Minibinder mutations against a C-type lectin domain protein

The target was a C-type lectin domain-containing protein from the fish Sinocyclocheilus, possibly a single domain of it.

Target sequence: SVFVYISYLILCNYFQNALAISDSSLRQYHFVNQNMSWTEAQRYCREKHTDLVTINAINEQNDIKQLIQRENSSADRVWIGLKDTWIWSLSDSDFYRENESQYRNWKPTQPNGDGDCVYMDNDGKWHDVKCSTTRHFICYNGEISCI

The starting binder, 64 residues long: MTIAEKRRIAEEIARLQGAEVNPPNPKRPNIVRARFRGRIFKQDLNKISEEMLLANLEAARAAQ

In silico complex, binder last:
């Protein structure tokens, strides 16, 4: 219902929809069905949303896996916001609680030195690869501006 | 009402509603940010009147 899903900071306008039923632009995660290099994907996400996705826990990556299956079930590798041994693209500490930025889910034998950028595969496991490879990606929409 | 007073009230409203208030950024003293359901909600205190803020505090308390 609208009451349950409107921002509960009263400072947010009652006309903003929460995540439940409404404007897809307000969703927390956005699958972008376009192939871009990591740096192009980062720019896209920073322009359209907040940043490339940060994954802080297993439940978050499971939500992302389900999103990909709904949007493009053949997309099996997506950029995530981890880069340069191994720093999240989203740097603002306000987005992180203690220990959230330290979650990792590398595939066994990874990272193997193939590159400085990271994709998540269809099992939710992470691989390092060249940043110039073009792939689909997940943007994070982490901030709602109230009135 | 001062920005500091507005901030205290806005933070109380956020906590009453189950959000976790982020630490203040001294470079942006008029911005309140609070985390709710994995998202950050941001409010510019210069864009909300004292009357609106107090009415919302009353509503948040009444919802308890």
């Amino acid at each position: 219902s609208v009451f349950v899903y409107i921002s509960y900071l009263i400072l947010c306008n009652y006309f903003q929809n929460a995540l439940a039923i409404s404007d897809s632009s307000l969703r927390q995660y956005h699958f972008v069905n376009q192939n871009m290099s990591w740096t192009e994907a980062q720019r896209y996400c920073r322009e359209k949303h907040t940043d490339l996705v940060t994954i802080n826990a297993i439940n978050e990556q499971n939500d992302i896996k389900q999103l990909i299956q709904r949007e493009n079930s053949s997309a099996d590798r997506v950029w995530i916001g981890l880069k340069d041994t191994w720093i999240w693209s989203l740097s603002d500490s306000d987005f992180y609680r203690e220990n959230e930025s330290q979650y990792r889910n590398w595939k066994p034998t990874q990272p193997n030195g193939d590159g400085d950028c990271v994709y998540m595969d269809n099992d939710g496991k992470w691989h390092d690869v060249k940043c110039s490879t073009t792939r689909h990606f997940i943007c994070y929409n982490g901030e709602i501006s109230c009135i | 009402m001062t920005i500091a007073e507005k901030r205290r009230i806005a933070e109380e409203i956020a906590r009453l509603q189950g959000a976790e208030v982020n630490p203040p950024n001294p470079k942006r003293p008029n911005i309140v940010r609070a985390r709710f359901r994995g998202r950050i909600f941001k409010q510019d205190l210069n864009k909300i009147s004292e009357e609106m803020l107090l009415a919302n505090l009353e509503a948040a308390r009444a919802a308890q």

The site combined a largely hydrophobic N-terminal helix, a charged patch (Asp92, Asp94, Arg97) and the C-terminal stretch from Asn141 onward. All structures and binding effects here were model predictions, and experiments might show otherwise. Each mutant was made from the reference, the best binder so far, and compared with it. Mutated positions always belonged to the binder.

1. For glutamate 20 to tyrosine with arginine 39 to leucine, the predicted outcome was a loss in binding. No reliable pose emerged. Glu20 had formed a salt bridge with target Arg97, and Arg39 had hydrogen-bonded to the backbone of target Leu26 and Asn141. Neither replacement could reproduce its predecessor's chemistry, so either may have been responsible.

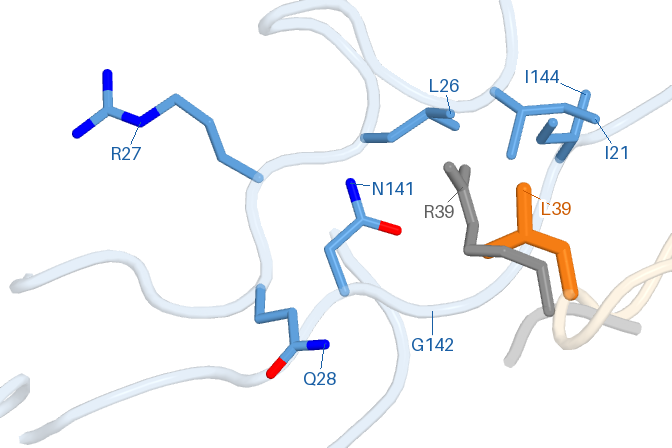
Arginine 39 to leucine near target Leu26, Gln28 and Asn141, with the old side chain gray, the new one orange and target residues blue. Only one of the repeated predictions is pictured each time, with dashes for its possible hydrogen bonds; a bond that most other predictions lack is treated as absent in the text.

2. Asparagine 22 to glycine with lysine 42 to arginine weakened predicted affinity. Loop residue Asn22 had rested against target Asp94, while Lys42, on the second strand, had paired with target Glu143. Arginine kept the charge, whereas glycine removed a side chain and may have loosened the loop. The mutant's placement was too uncertain to check this.

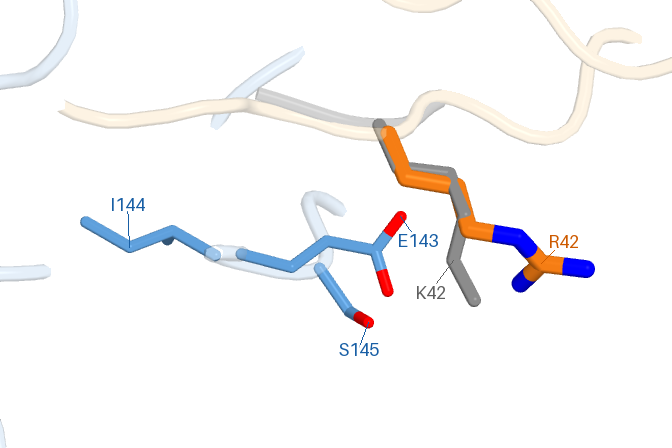
Lysine 42 to arginine, laid onto the earlier design's pose, beside target Glu143, Ile144 and Ser145.

3. The mutant carrying glutamate 20 to alanine and lysine 42 to arginine was judged about equivalent in modelled binding. Salt bridges to target Arg97 and Glu143 disappeared, but Arg42 kept its backbone hydrogen bonds to target Ile144 and Cys146. Both bridges thus seemed dispensable here, and the previous loss more plausibly came from Gly22. The starting design remained the reference.

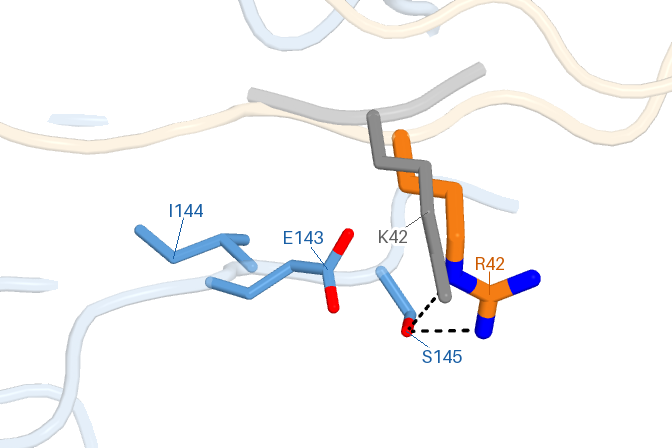
Lysine 42 to arginine beside target Glu143, Ile144 and Ser145.

4. With lysine 42 to phenylalanine and lysine 47 to arginine, engagement was expected to be impaired. Lys47 had lain against target Ile147, and its replacement was conservative. An aromatic ring at 42 may have suited the acidic target Glu143 poorly, but without a dependable pose this remained conjecture.

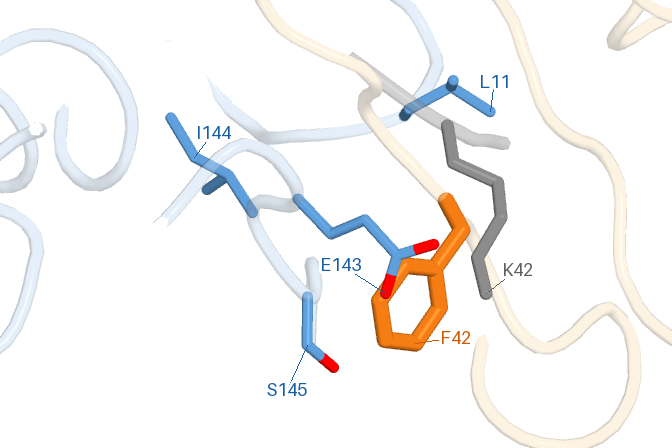
Lysine 42 to phenylalanine near target Leu11, Glu143 and Ser145.

5. The computed outcome of alanine 34 to tyrosine with arginine 39 to lysine was a loss. The complex could not be placed reliably. Ala34, on the first strand, had made no lasting target contact, and tyrosine may have crowded the binder's fold. Alternatively, lysine may have lacked the reach and branched donor group with which Arg39 bound the target backbone.

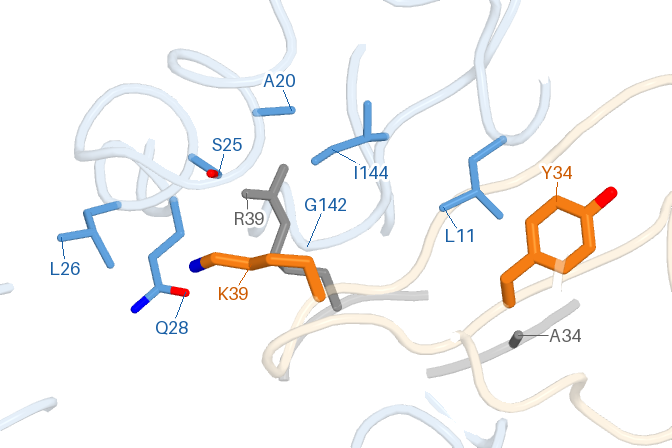
Arginine 39 to lysine and alanine 34 to tyrosine, with target Leu11, Leu26, Gln28 and Ile144.

6. Isoleucine 40 to histidine with lysine 42 to phenylalanine lowered predicted affinity. Ile40 had nestled against target Asp94, Phe95 and Glu143, its backbone pairing with target Gly142 and Ile144. Polar histidine may have fitted there badly, but no clear pose formed, and Phe42 had already appeared in a weaker mutant.

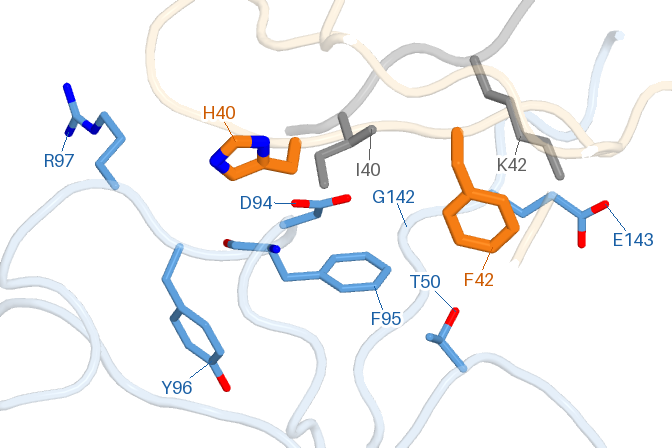
Isoleucine 40 to histidine and lysine 42 to phenylalanine near target Asp94, Phe95 and Glu143.

7. The mutant with glutamine 43 to phenylalanine and methionine 52 to valine was judged far better in modelled binding. Gln43 had touched target Leu11 and Cys146 and hydrogen-bonded to the Ile147 backbone. Phe43 instead packed against target Leu11 and Phe15, while Val52, on the second helix, only grazed target Tyr14. The pose shifted, bringing binder Ile13 onto target Tyr14 and Phe15 and costing backbone hydrogen bonds to target Tyr140 and Asn141. Covering the hydrophobic helix face probably drove the gain, though neither mutation was tested alone. This became the reference.

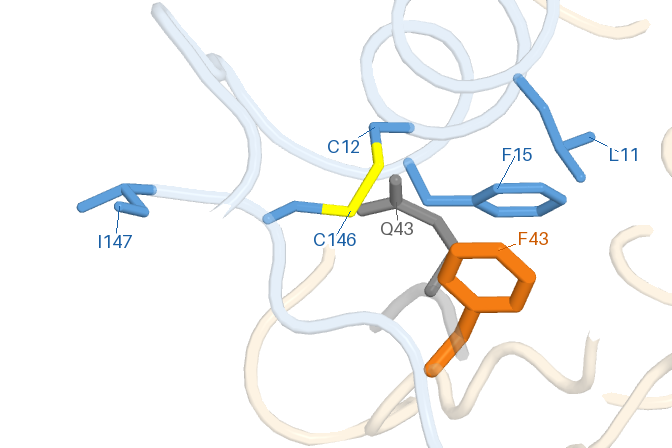
Glutamine 43 to phenylalanine among target Leu11, Cys12, Phe15 and Cys146.

8. With glutamate 20 to alanine and alanine 60 to lysine, engagement was expected to be greatly impaired. Position 20 had no stable contact before or after, and position 60 lay against target Tyr14 in both cases, so the contacts did not explain the drop. Since Ala20 had been tolerated earlier, a long, charged lysine beside that ring was the likelier cause.

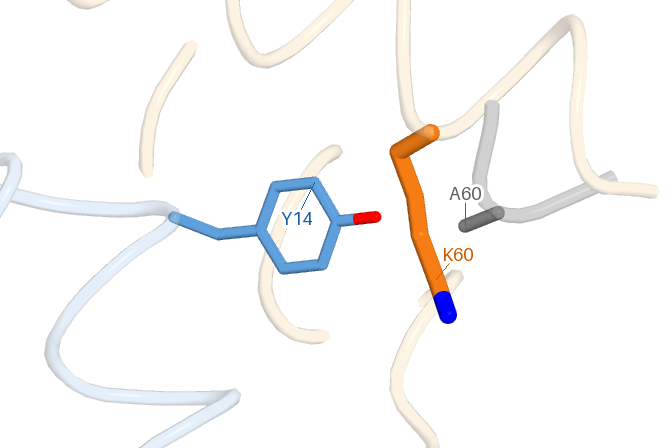
Alanine 60 to lysine beside target Tyr14.

9. For asparagine 25 to tyrosine with glycine 38 to lysine, the predicted outcome was a large loss. Tyr25 merely brushed target Glu143. Lys38, in the turn between the strands, gained a salt bridge with target Glu60 and a backbone hydrogen bond to target Tyr140. However, binder Arg33 lost its bridge to target Asp92 and its packing against Asp94 and Phe95, which may have outweighed the gains.

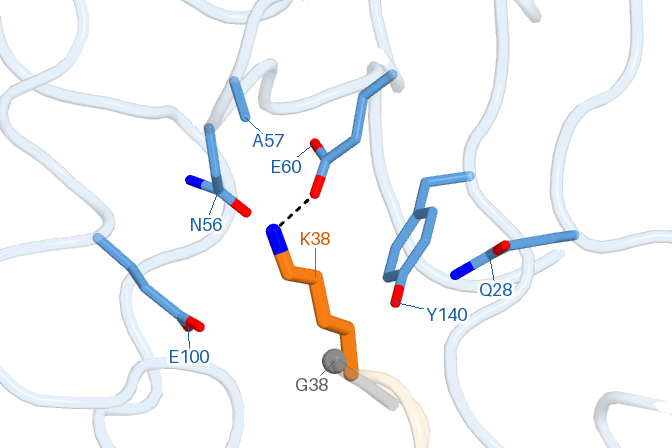
Glycine 38 to lysine, with the old binder laid onto the new pose, near target Gln28, Glu60 and Tyr140.

10. Lysine 42 to serine with alanine 59 to histidine improved predicted affinity. Ser42 replaced the salt bridge to target Glu143 with a hydrogen bond, and His59 packed against target Tyr14, which alanine had scarcely reached. Binder Asn22, Arg39 and Ile40 also gained hydrogen bonds to target Asp94, Asn141 and Gly142, respectively. A small donor may have let the strand settle while histidine added ring contact, but the effects could not be separated. This became the reference.

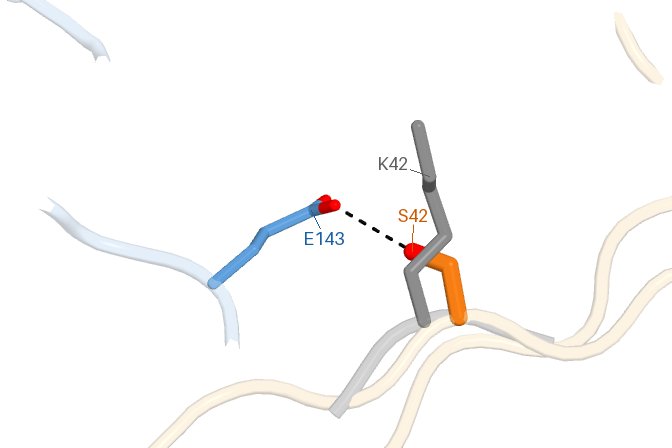
Lysine 42 to serine beside target Glu143.

11. The mutant with arginine 37 to methionine and isoleucine 48 to valine was judged roughly equal in modelled binding. Met37 gave up a hydrogen bond to target Ser7 and packing on Tyr8, but lay along target Phe3, Val4 and Ser7. The shorter Val48 nearly lost touch with target Phe15. Gains and losses may have cancelled, and the reference stood.

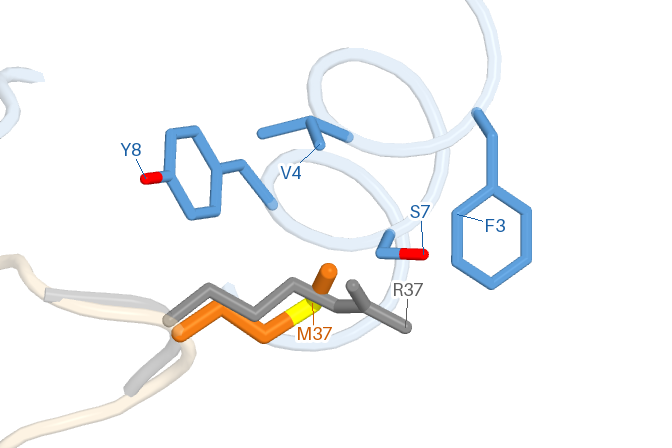
Arginine 37 to methionine beside target Phe3, Val4, Ser7 and Tyr8.

12. With glutamine 17 to lysine and phenylalanine 43 to isoleucine, engagement was expected to fall sharply. Gln17, on the first helix, had touched target Leu11 and hydrogen-bonded to Tyr14; lysine only packed against Tyr14. Ile43 kept target Phe15 but no longer reached Leu11. Both mutations thus withdrew from Leu11, suggesting that covering it mattered.

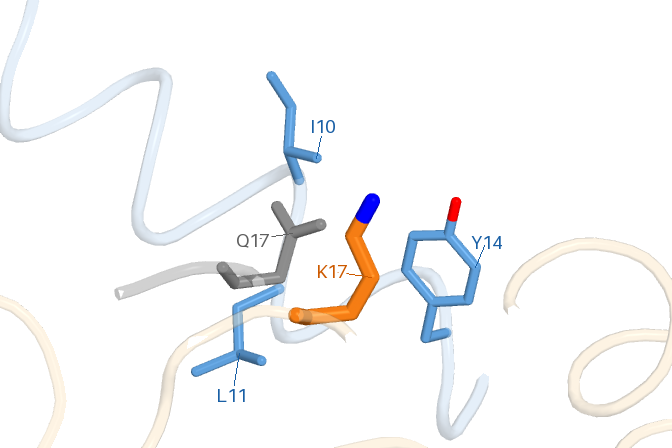
Glutamine 17 to lysine near target Ile10, Leu11 and Tyr14.

13. The computed outcome of glutamate 20 to tyrosine with asparagine 22 to lysine was a large loss. Tyr20 forfeited the salt bridge to target Arg97, which was present again in this reference. Lys22 stayed against target Asp94 but lost asparagine's hydrogen bond and formed no salt bridge. A short polar side chain seemed to suit 22 better than an opposite charge, although Tyr20 may also have hurt.

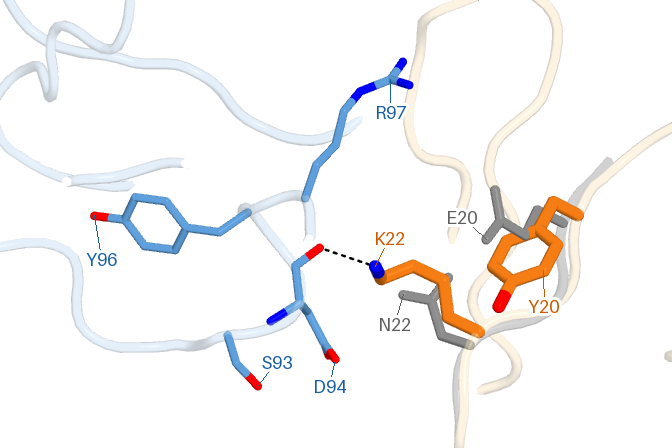
Asparagine 22 to lysine and glutamate 20 to tyrosine near target Asp94, Tyr96 and Arg97.

14. Asparagine 22 to glycine with phenylalanine 43 to glutamine greatly weakened predicted affinity. Gly22 lost the hold on target Asp94, and Gln43 left target Leu11 and Phe15, only skimming Cys146. The binder moved, and its Ala10 came off target Phe15. New polar contacts apparently could not compensate for losing both anchors.

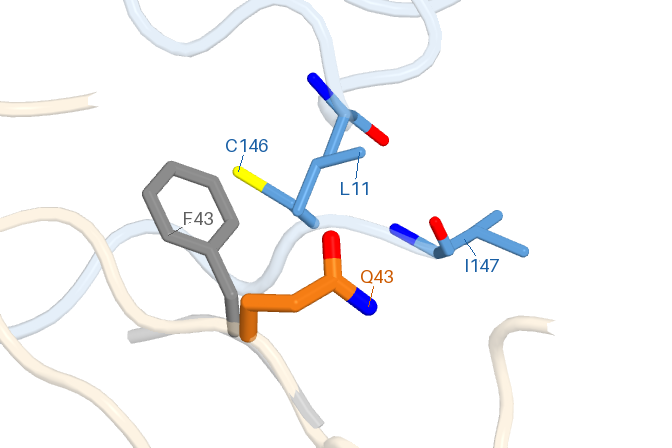
Phenylalanine 43 to glutamine, with the old binder laid onto the new pose, near target Leu11, Cys146 and Ile147.

15. The mutant with phenylalanine 43 to glutamine and asparagine 56 to methionine was judged far worse in modelled binding. Gln43 again abandoned target Leu11 and Phe15 for Cys146. Asn56, on the second helix, had hydrogen-bonded to the backbone of target Tyr14, whereas Met56 lay against target Ile10. In the altered pose, binder Ile13 left target Tyr14 and Phe15, suggesting that the mutated positions had helped align the helices.

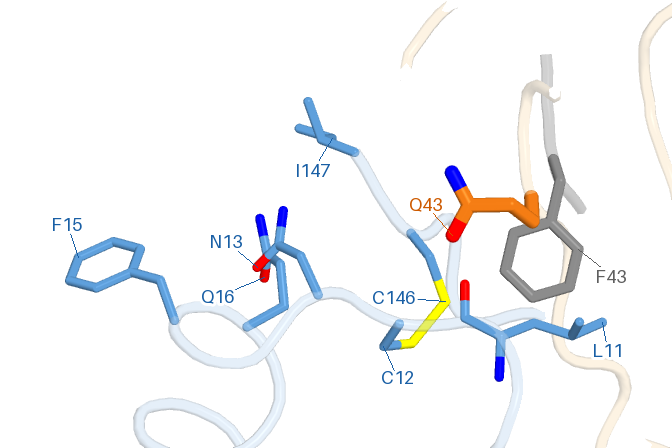
Phenylalanine 43 to glutamine near target Leu11, Phe15 and Cys146.

16. With phenylalanine 41 to tryptophan and asparagine 56 to isoleucine, engagement was expected to be severely impaired. Phe41 had fitted among target Tyr8, Leu11, Cys12 and Ile144. The larger Trp41 left Tyr8 and Leu11, reaching target Asn13, Gln16 and Cys146, while Ile56 exchanged target Tyr14 for Ile6. Excess bulk or the missing hydrogen bond could have caused the accompanying shift in pose.

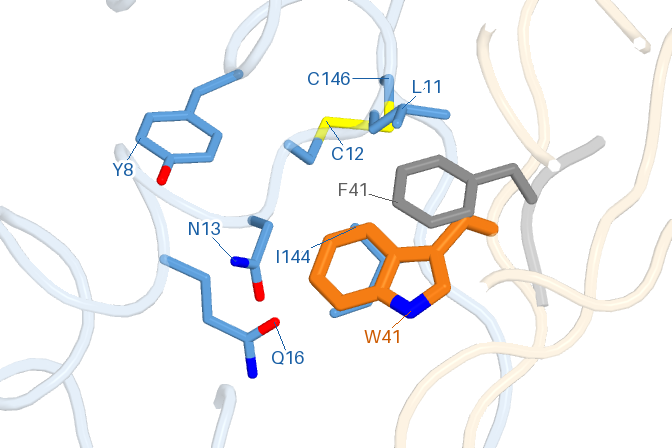
Phenylalanine 41 to tryptophan among target Tyr8, Leu11, Cys12, Gln16 and Ile144.

17. For arginine 33 to tryptophan with asparagine 56 to serine, the predicted outcome was a large loss. Arg33, on the first strand, had formed salt bridges with target Asp92, Asp94 and Glu143. Tryptophan still packed there but offered no charge to this acidic cluster. Ser56, perhaps too short for the bond to target Tyr14, touched target Leu11 in a displaced pose. Either change could have been costly.

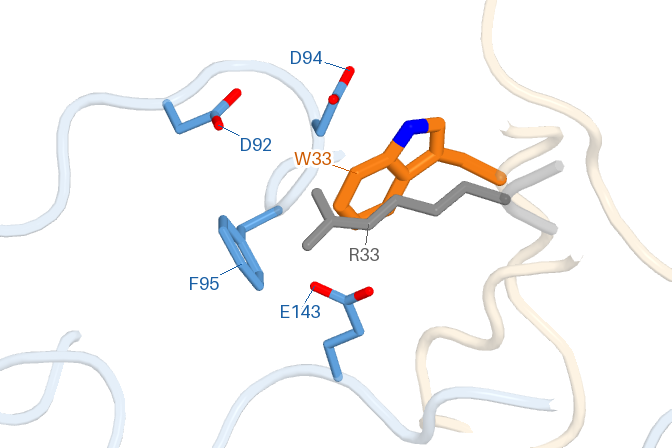
Arginine 33 to tryptophan near target Asp92, Asp94, Phe95 and Glu143.

18. Isoleucine 13 to leucine with asparagine 56 to glutamine sharply reduced predicted affinity. Leu13 moved from target Tyr14 and Phe15 to Leu11, and Gln56 from target Tyr14 to Ile10. Every replacement of Asn56 had come with a shifted pose and a lost bond to Tyr14. Its exact length and polarity therefore seemed important, although it was never mutated alone.

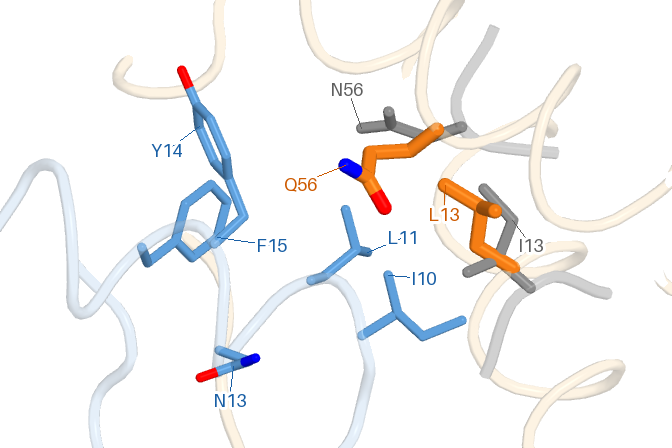
Asparagine 56 to glutamine and isoleucine 13 to leucine near target Ile10, Leu11, Tyr14 and Phe15.

The best design was mutant 10, which carried glutamine 43 to phenylalanine, methionine 52 to valine, lysine 42 to serine and alanine 59 to histidine. Its interface was modelled with confidence, and its predicted binding was far better than that of the starting design.

Final sequence: MTIAEKRRIAEEIARLQGAEVNPPNPKRPNIVRARFRGRIFSFDLNKISEEVLLANLEHARAAQ

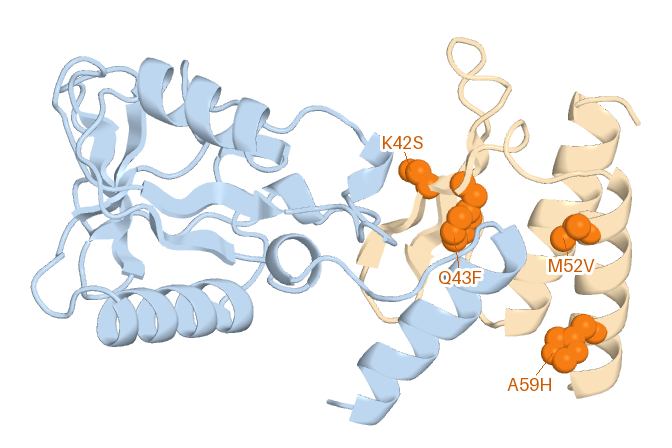
The final complex, with the target pale blue, the binder pale orange and side chains that differ from the start as orange spheres.

Because mutations came in pairs, individual preferences remained inferences. The predictions favored covering target Leu11, Tyr14 and Phe15 with binder Phe41, Phe43 and Ile13. Around target Tyr14, they favored hydrogen bonds from binder Gln17 and Asn56, a ring at 59 and a small residue at 60. At the acidic patch, they favored a positive charge at binder position 33 and short polar residues at 22 and 42. Along the target's C-terminal stretch, they favored keeping binder Arg39 and Ile40 with their hydrogen bonds to the backbone. They argued against a polar or smaller residue at 43, extra bulk at 41, phenylalanine at 42, lysine at 17, 38 or 60, and any mutation that drew the binder off target Tyr14 and Phe15.